The target is a glutaredoxin domain-containing protein: MNRIKVYTKDMCQACKMAKRVLTEGGVSFDEVFVDVHNDTETVEMLRLAGFRSFPVVMLDEDFDTAISGFHPPRLKAFIETVKEEA

The starting binder was a 126-residue nanobody: QVQLQESGGGLVQAGGSLRLSCAASGRVTSLSVSGWYRQAPGKEREFVATILSGGSTYYADSVKGRFTISRDNAKNTVYLQMNSLKPEDTAVYYCAAVQKDRSRYRGGPPVDRLYWGQGTQVTVSS

Backbone model:
Amino acid sequence: MNRIKVYTKDMCQACKMAKRVLTEGGVSFDEVFVDVHNDTETVEMLRLAGFRSFPVVMLDEDFDTAISGFHPPRLKAFIETVKEEA
Amino acid sequence: QVQLQESGGGLVQAGGSLRLSCAASGRVTSLSVSGWYRQAPGKEREFVATILSGGSTYYADSVKGRFTISRDNAKNTVYLQMNSLKPEDTAVYYCAAVQKDRSRYRGGPPVDRLYWGQGTQVTVSS
């Protein structure tokens, strides 16, 4: 199980960009595709956690530091953390 | 696997206070997210407050400054302190929580699962 997890949805350019930053940064991640129209439980879970937009990127299952939306500087900080602690 | 039980609801006059509790039982391991929603008759369910395992909190604008969410991890219990109550706060209040559980698919990774309580009625009279 990779340290980085990315929640994604269909037709999400920000999701594609976030995955590209992670891939180019040389880290592995687990992708969780969310069918936002049919997977109401996962959508409600993400909303309860305070996430307002896709993608949602987590490091080490830590909801408190998760990234909601496309934030290259925060993604790069996750990448640095994973690589420094490898 | 996890059962959530709300308590502390009731009838209170406007300007009054109530404290709701949500106790988790069953196969409780680690509740990563806990929070409260409410639903008034004829309306959609509305977010109220969330507390994350690391202590971060979030509130709906309609309750900021009046409601406080807190948690007692030793008791697996989440609280909602509701002050300065208004008739508009009248609703059924639902506890919700997220816990990582074993995947339904054997051999799969752990899955974040959302649990709901049954609700507790809060009625604020003018």

The site on the target had a hydrophobic patch (M45, L48, A49, F63) and several acidic residues (E41, E44, E61, D62, D64). Residues are numbered sequentially along each chain, not by an antibody scheme. Every structure and outcome here was computed rather than measured. Each mutant was built on and compared with the best design so far, called the template.

Let's talk about G35A/A96S, in the nanobody's CDR1 and CDR3 loops. It was predicted to hurt binding badly. Both original residues grazed target L48, and the mutant had no reliable binding pose. Each mutation added a little bulk, perhaps more than the space beside that leucine allowed.

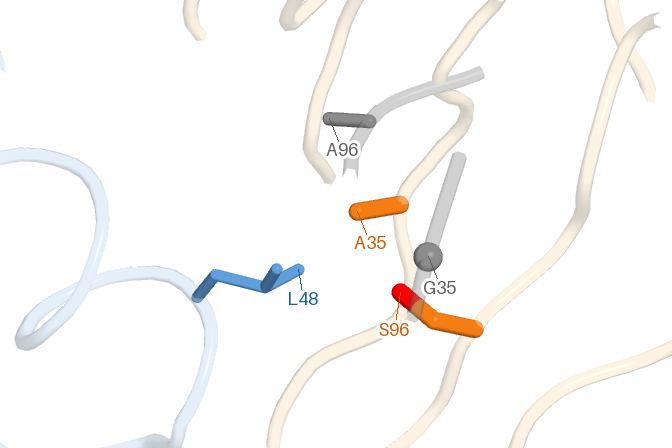
G35A/A96S beside target L48, with old side chains in gray, new ones in orange and the target in blue. These views use one predicted model apiece and draw its polar contacts as dashes; some don't hold up in repeat predictions, and the text doesn't count them.

Predicted binding by G35S/S53Y trailed that of the template. G35 had brushed target L48, and S53, in CDR2, had brushed target D64. The mutant could not be placed with confidence, so what the larger side chains touched was unknown.

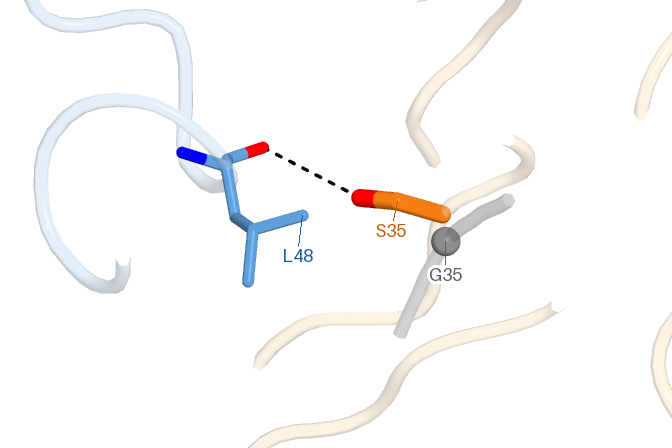
The G35S mutation of the pair, beside target L48.

G35S alone was predicted to reduce affinity sharply. Again, no dependable pose emerged. Glycine has no side chain, and even a serine may have crowded target L48. The milder loss of the previous mutant hinted that S53Y had compensated somewhat, though no contacts showed how.

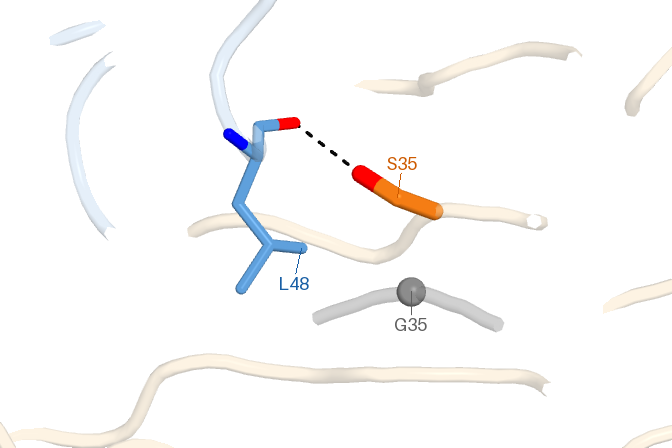
G35S beside target L48.

Next came G35K/G55N/V98I, which hurt modelled binding severely. In the template, G35 lay by target L48, the G55 backbone hydrogen-bonded to target D64, and V98 rested against target M45. Without a trustworthy pose the three mutations could not be separated, but a long, charged lysine seemed a poor fit where serine had already fared badly.

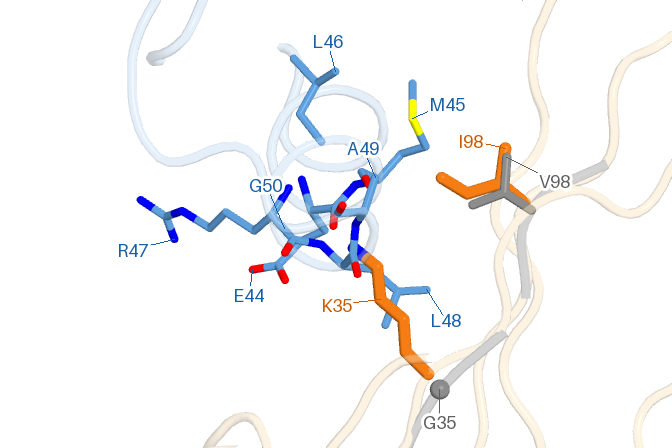
V98I and G35K laid onto the template's pose, beside target residues E44 through G50.

Computed binding by S56T surpassed that of the template. Like the serine, this CDR2 threonine hydrogen-bonded to target D64 through both backbone and side chain, and binder Y58 now settled against target A49. Threonine keeps the hydroxyl and adds a methyl branch, which may have steadied the loop. This mutant became the template.

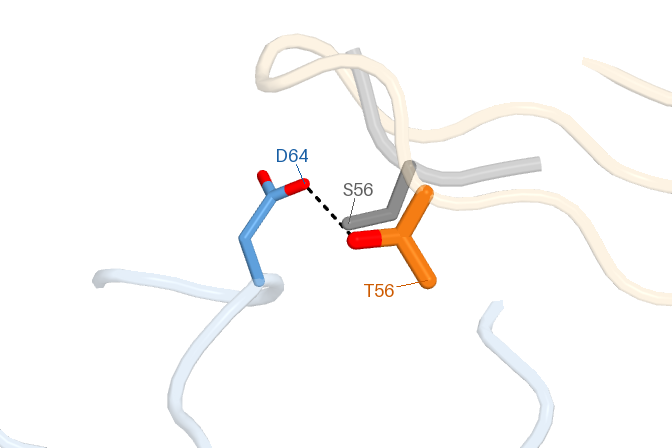
S56T beside target D64.

L52Y/L114R was predicted to cut affinity drastically. L52, in CDR2, had nestled against target A49, F63 and D64. L114, in CDR3, had lain against target E41 and E44, with a backbone hydrogen bond to E41. Arginine might seem a natural partner for those glutamates, but the mutant found no convincing pose, and losing either leucine could have been responsible.

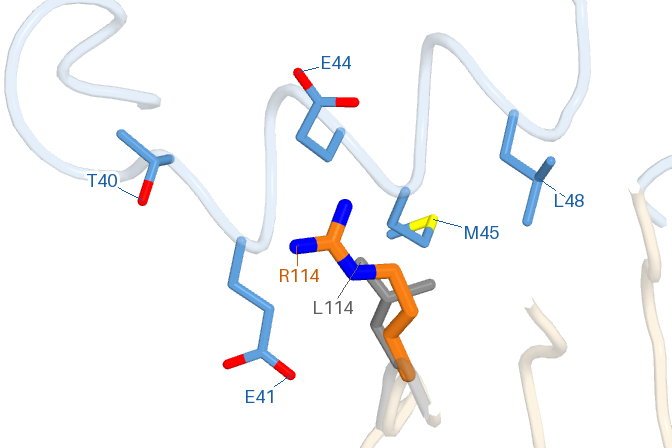
L114R laid onto the template's pose, near target E41, E44, M45 and L48.

Consider T56K/D112E, which hurt predicted binding. K56 traded threonine's bonds to target D64 for a bond to that residue's backbone. Binder G55 also lost its bond to D64, and Y58 left target A49. In CDR3, E112 kept the aspartate's contact with target F63 and added M45, but still held a negative charge near target E61. The disturbed CDR2 bonding was a plausible cause, though it was not isolated.

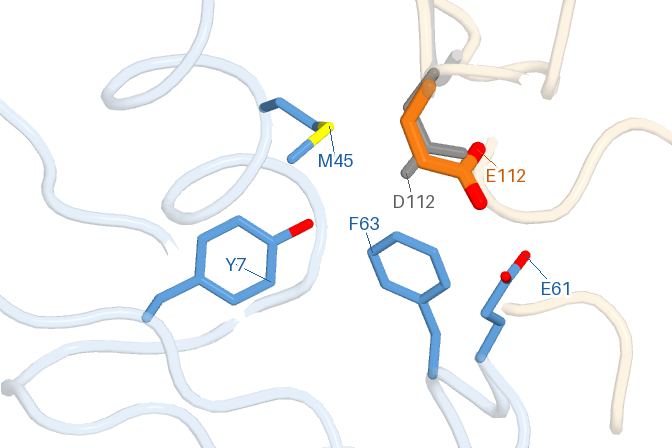
D112E among target Y7, M45, E61 and F63.

Modelled binding by S32V/G54H/T56H fell far behind that of the template. Binder S32 had touched target F63, while G54 and T56 had hydrogen-bonded to target D64. Two histidine rings may have been awkward in that turn, but the pose was too uncertain to single out any mutation.

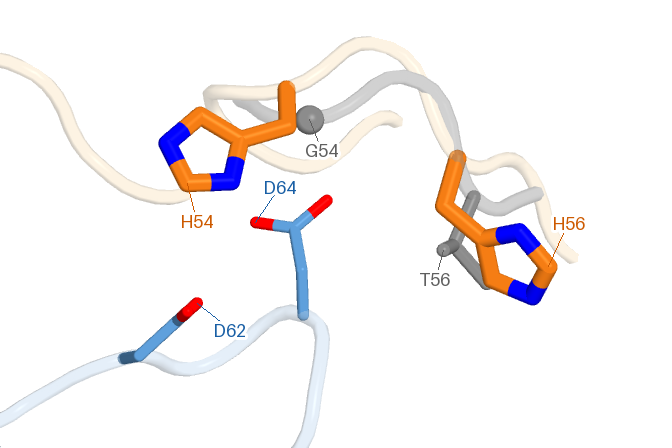
G54H and T56H beside target D62 and D64.

L114H was expected to weaken affinity greatly. This mutation alone left no reliable pose. The leucine had packed against target E41 and E44, which suggested that its nonpolar shape suited the carbon stems of those glutamates better than a flat, polar ring did.

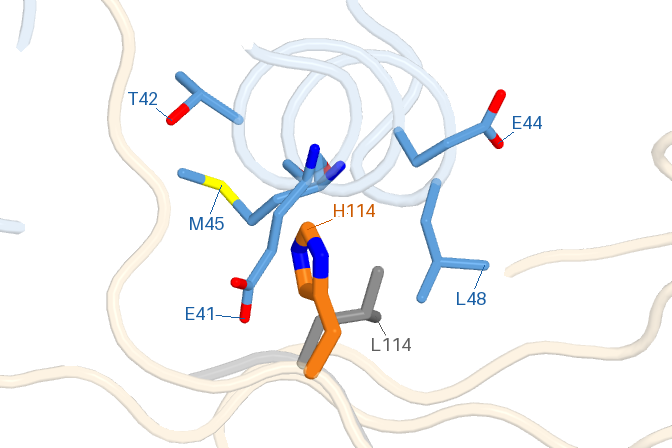
L114H laid onto the template's pose, near target E41, E44, M45 and L48.

Take V33D/T50W/V98I, which was predicted to hurt binding heavily. All three positions faced the hydrophobic patch: V33 touched target L48, A49 and F63, T50 touched L48 and bonded to its backbone, and V98 touched target M45. The mutant could not be docked confidently. Burying an aspartate is usually costly, and tryptophan is much larger than threonine, so either could have contributed.

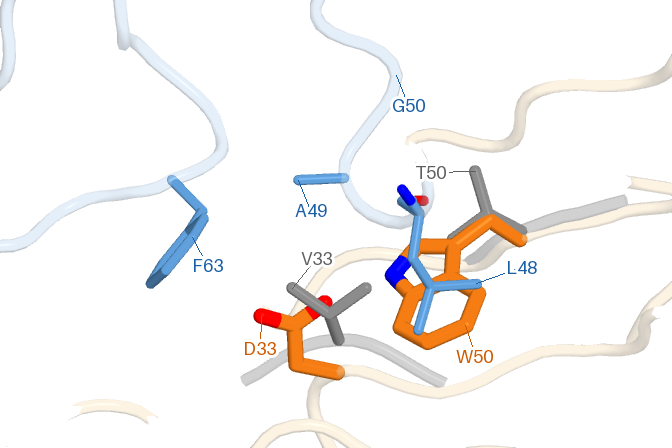
V33D and T50W laid onto the template's pose, by target L48, A49, G50 and F63.

Predicted binding by G54R/K100R/D112F exceeded that of the template. R54 kept its backbone bond to target D64, packed against it and added a salt bridge to target D62, while binder S53 gained hydrogen bonds to D64. R100 retained the salt bridge to target E61 without lysine's close approach to target K5.

F112 removed a negative charge beside target E61 and spread its packing from target F63 to M45, M58 and E61 as well. Better charge matching and fuller hydrophobic cover probably helped, though no single mutation could take the credit. All three entered the template.

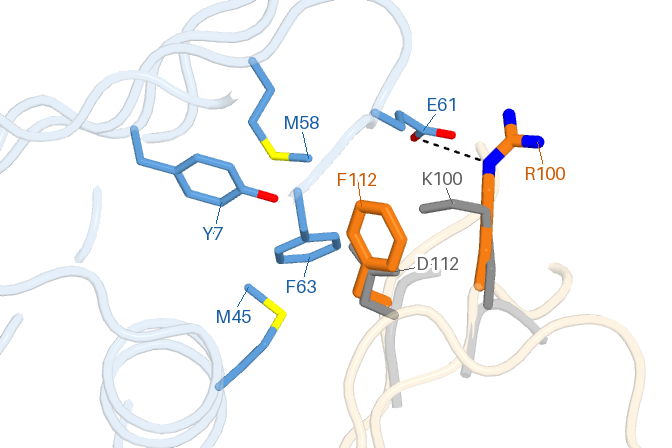
D112F and K100R among target Y7, M45, M58, E61 and F63.

Y105I was predicted to roughly preserve affinity. Neither side chain at this CDR3 position made lasting contact with the target, and binder F112 lost its contact with target M58 at little apparent cost. The template stayed as it was.

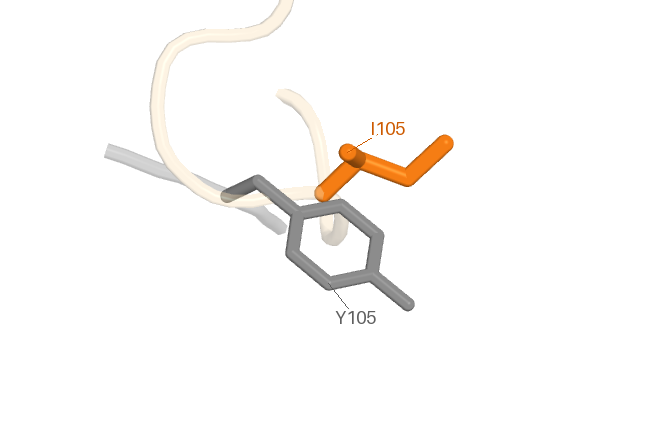
Y105I, with no target residue close enough to draw.

Now for T56S/Y105I/P109E, which hurt computed binding. S56 only grazed target D64, where threonine had hydrogen-bonded, and position 105 stayed out of contact. In CDR3, E109 touched target M1 as proline had, but brought a like charge near target D30. Binder L52, Y58 and F112 lost contacts with target A49, G50 and M58, respectively. The result fitted the earlier preference for threonine at 56 without proving it the cause.

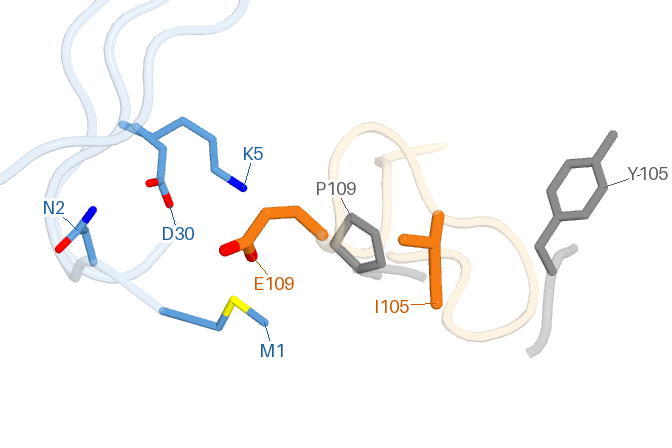
P109E and Y105I, with target M1, N2, K5 and D30.

Modelled binding by G107A/P109E outdid that of the template. In CDR3, A107 reached target D30, where glycine had made no steady contact. E109 gave up proline's contact with target M1 and only skimmed target V32, against which binder P110 now packed. The glutamate showed no close charge conflict with D30 this time, suggesting that the loop had settled differently. Both mutations were carried forward.

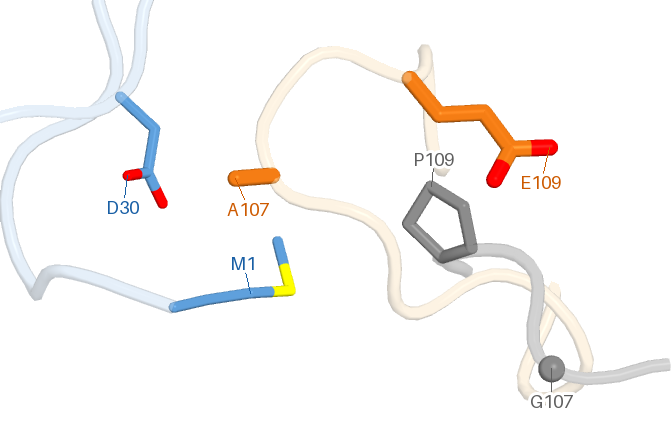
G107A/P109E near target M1 and D30, with the old binder laid onto the new pose.

R54G/R100L/R106S was predicted to lower affinity. G54 kept its backbone bond to target D64 but lost the salt bridge to target D62. L100 still touched target E61 but could not pair with its charge, and S106 lost a faint contact with target M1. Binder S53 also lost its backbone bond to D64, and A96 came away from target L48. Removing salt bridges to so acidic a surface was a likely cost.

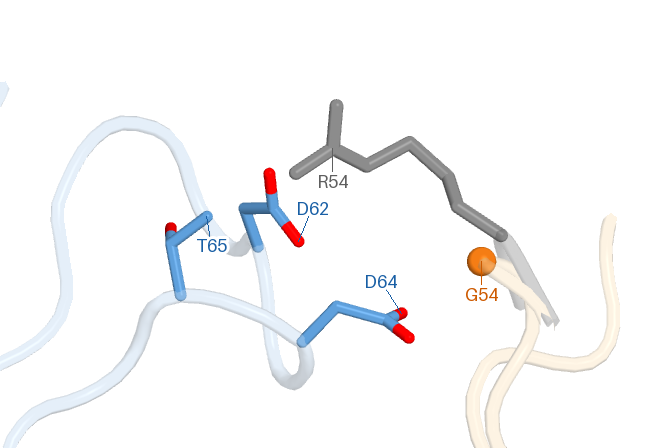
R54G beside target D62, D64 and T65.

Let's turn to P110W. It hurt predicted binding. The tryptophan exchanged proline's contact with target V32 for contacts with target Y7, T42, M45 and L46. Meanwhile, binder A96, A107 and F112 parted from target L48, D30 and M45, respectively. The big ring seemed to make room for itself at its neighbours' expense, and it was not kept.

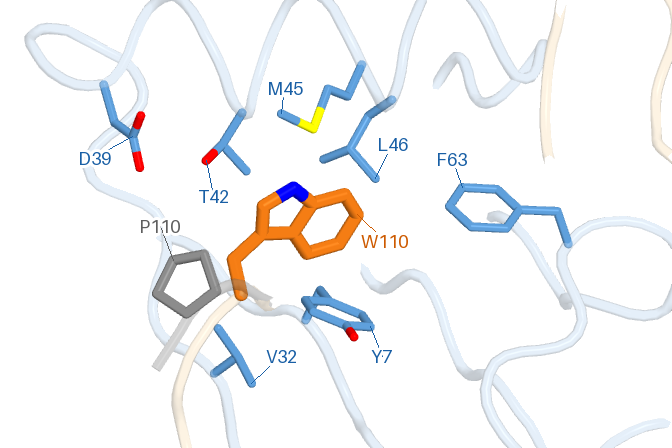
P110W among target Y7, V32, T42, M45 and L46.

The best design overall was G54R/S56T/K100R/G107A/P109E/D112F, which had a confidently modelled interface and was predicted to bind far better than the starting nanobody.

Its sequence was: QVQLQESGGGLVQAGGSLRLSCAASGRVTSLSVSGWYRQAPGKEREFVATILSRGTTYYADSVKGRFTISRDNAKNTVYLQMNSLKPEDTAVYYCAAVQRDRSRYRAGEPVFRLYWGQGTQVTVSS

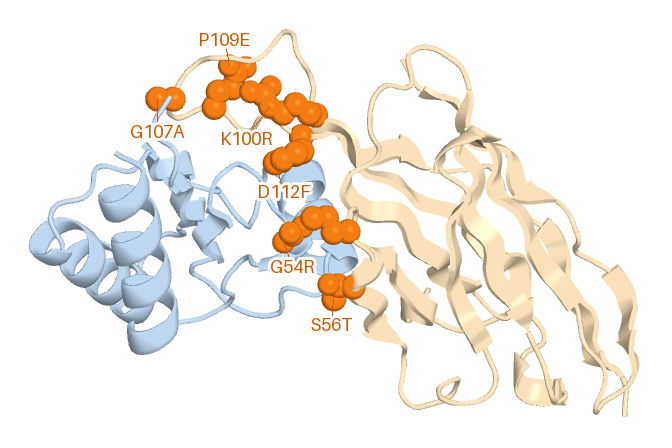
The final complex, with the target in pale blue, the binder in pale orange and the mutated side chains as orange spheres.

The predictions favored a binder that covered the target's hydrophobic patch with nonpolar side chains: V33 and L52 by target A49 and F63, V98 on target M45, and an aromatic F112 spanning M45 to F63. Around target D64, they favored CDR2 backbone hydrogen bonds from positions 53 to 56, with threonine's hydroxyl at 56. Binder arginines at 45, 54, 100 and 113 paired with target E44, D62, E61 and E41, while compact A107 and P110 rested on target D30 and V32. Several of these residues arrived in groups or were never varied, so their individual worth stayed uncertain.

The predictions also favored keeping binder G35 and L114. They argued against a side chain at 35, histidine at 114 and tryptophan at 110. Less directly, they argued against placing acids at 33 or 112 and against removing the arginines that met the target's negative charges.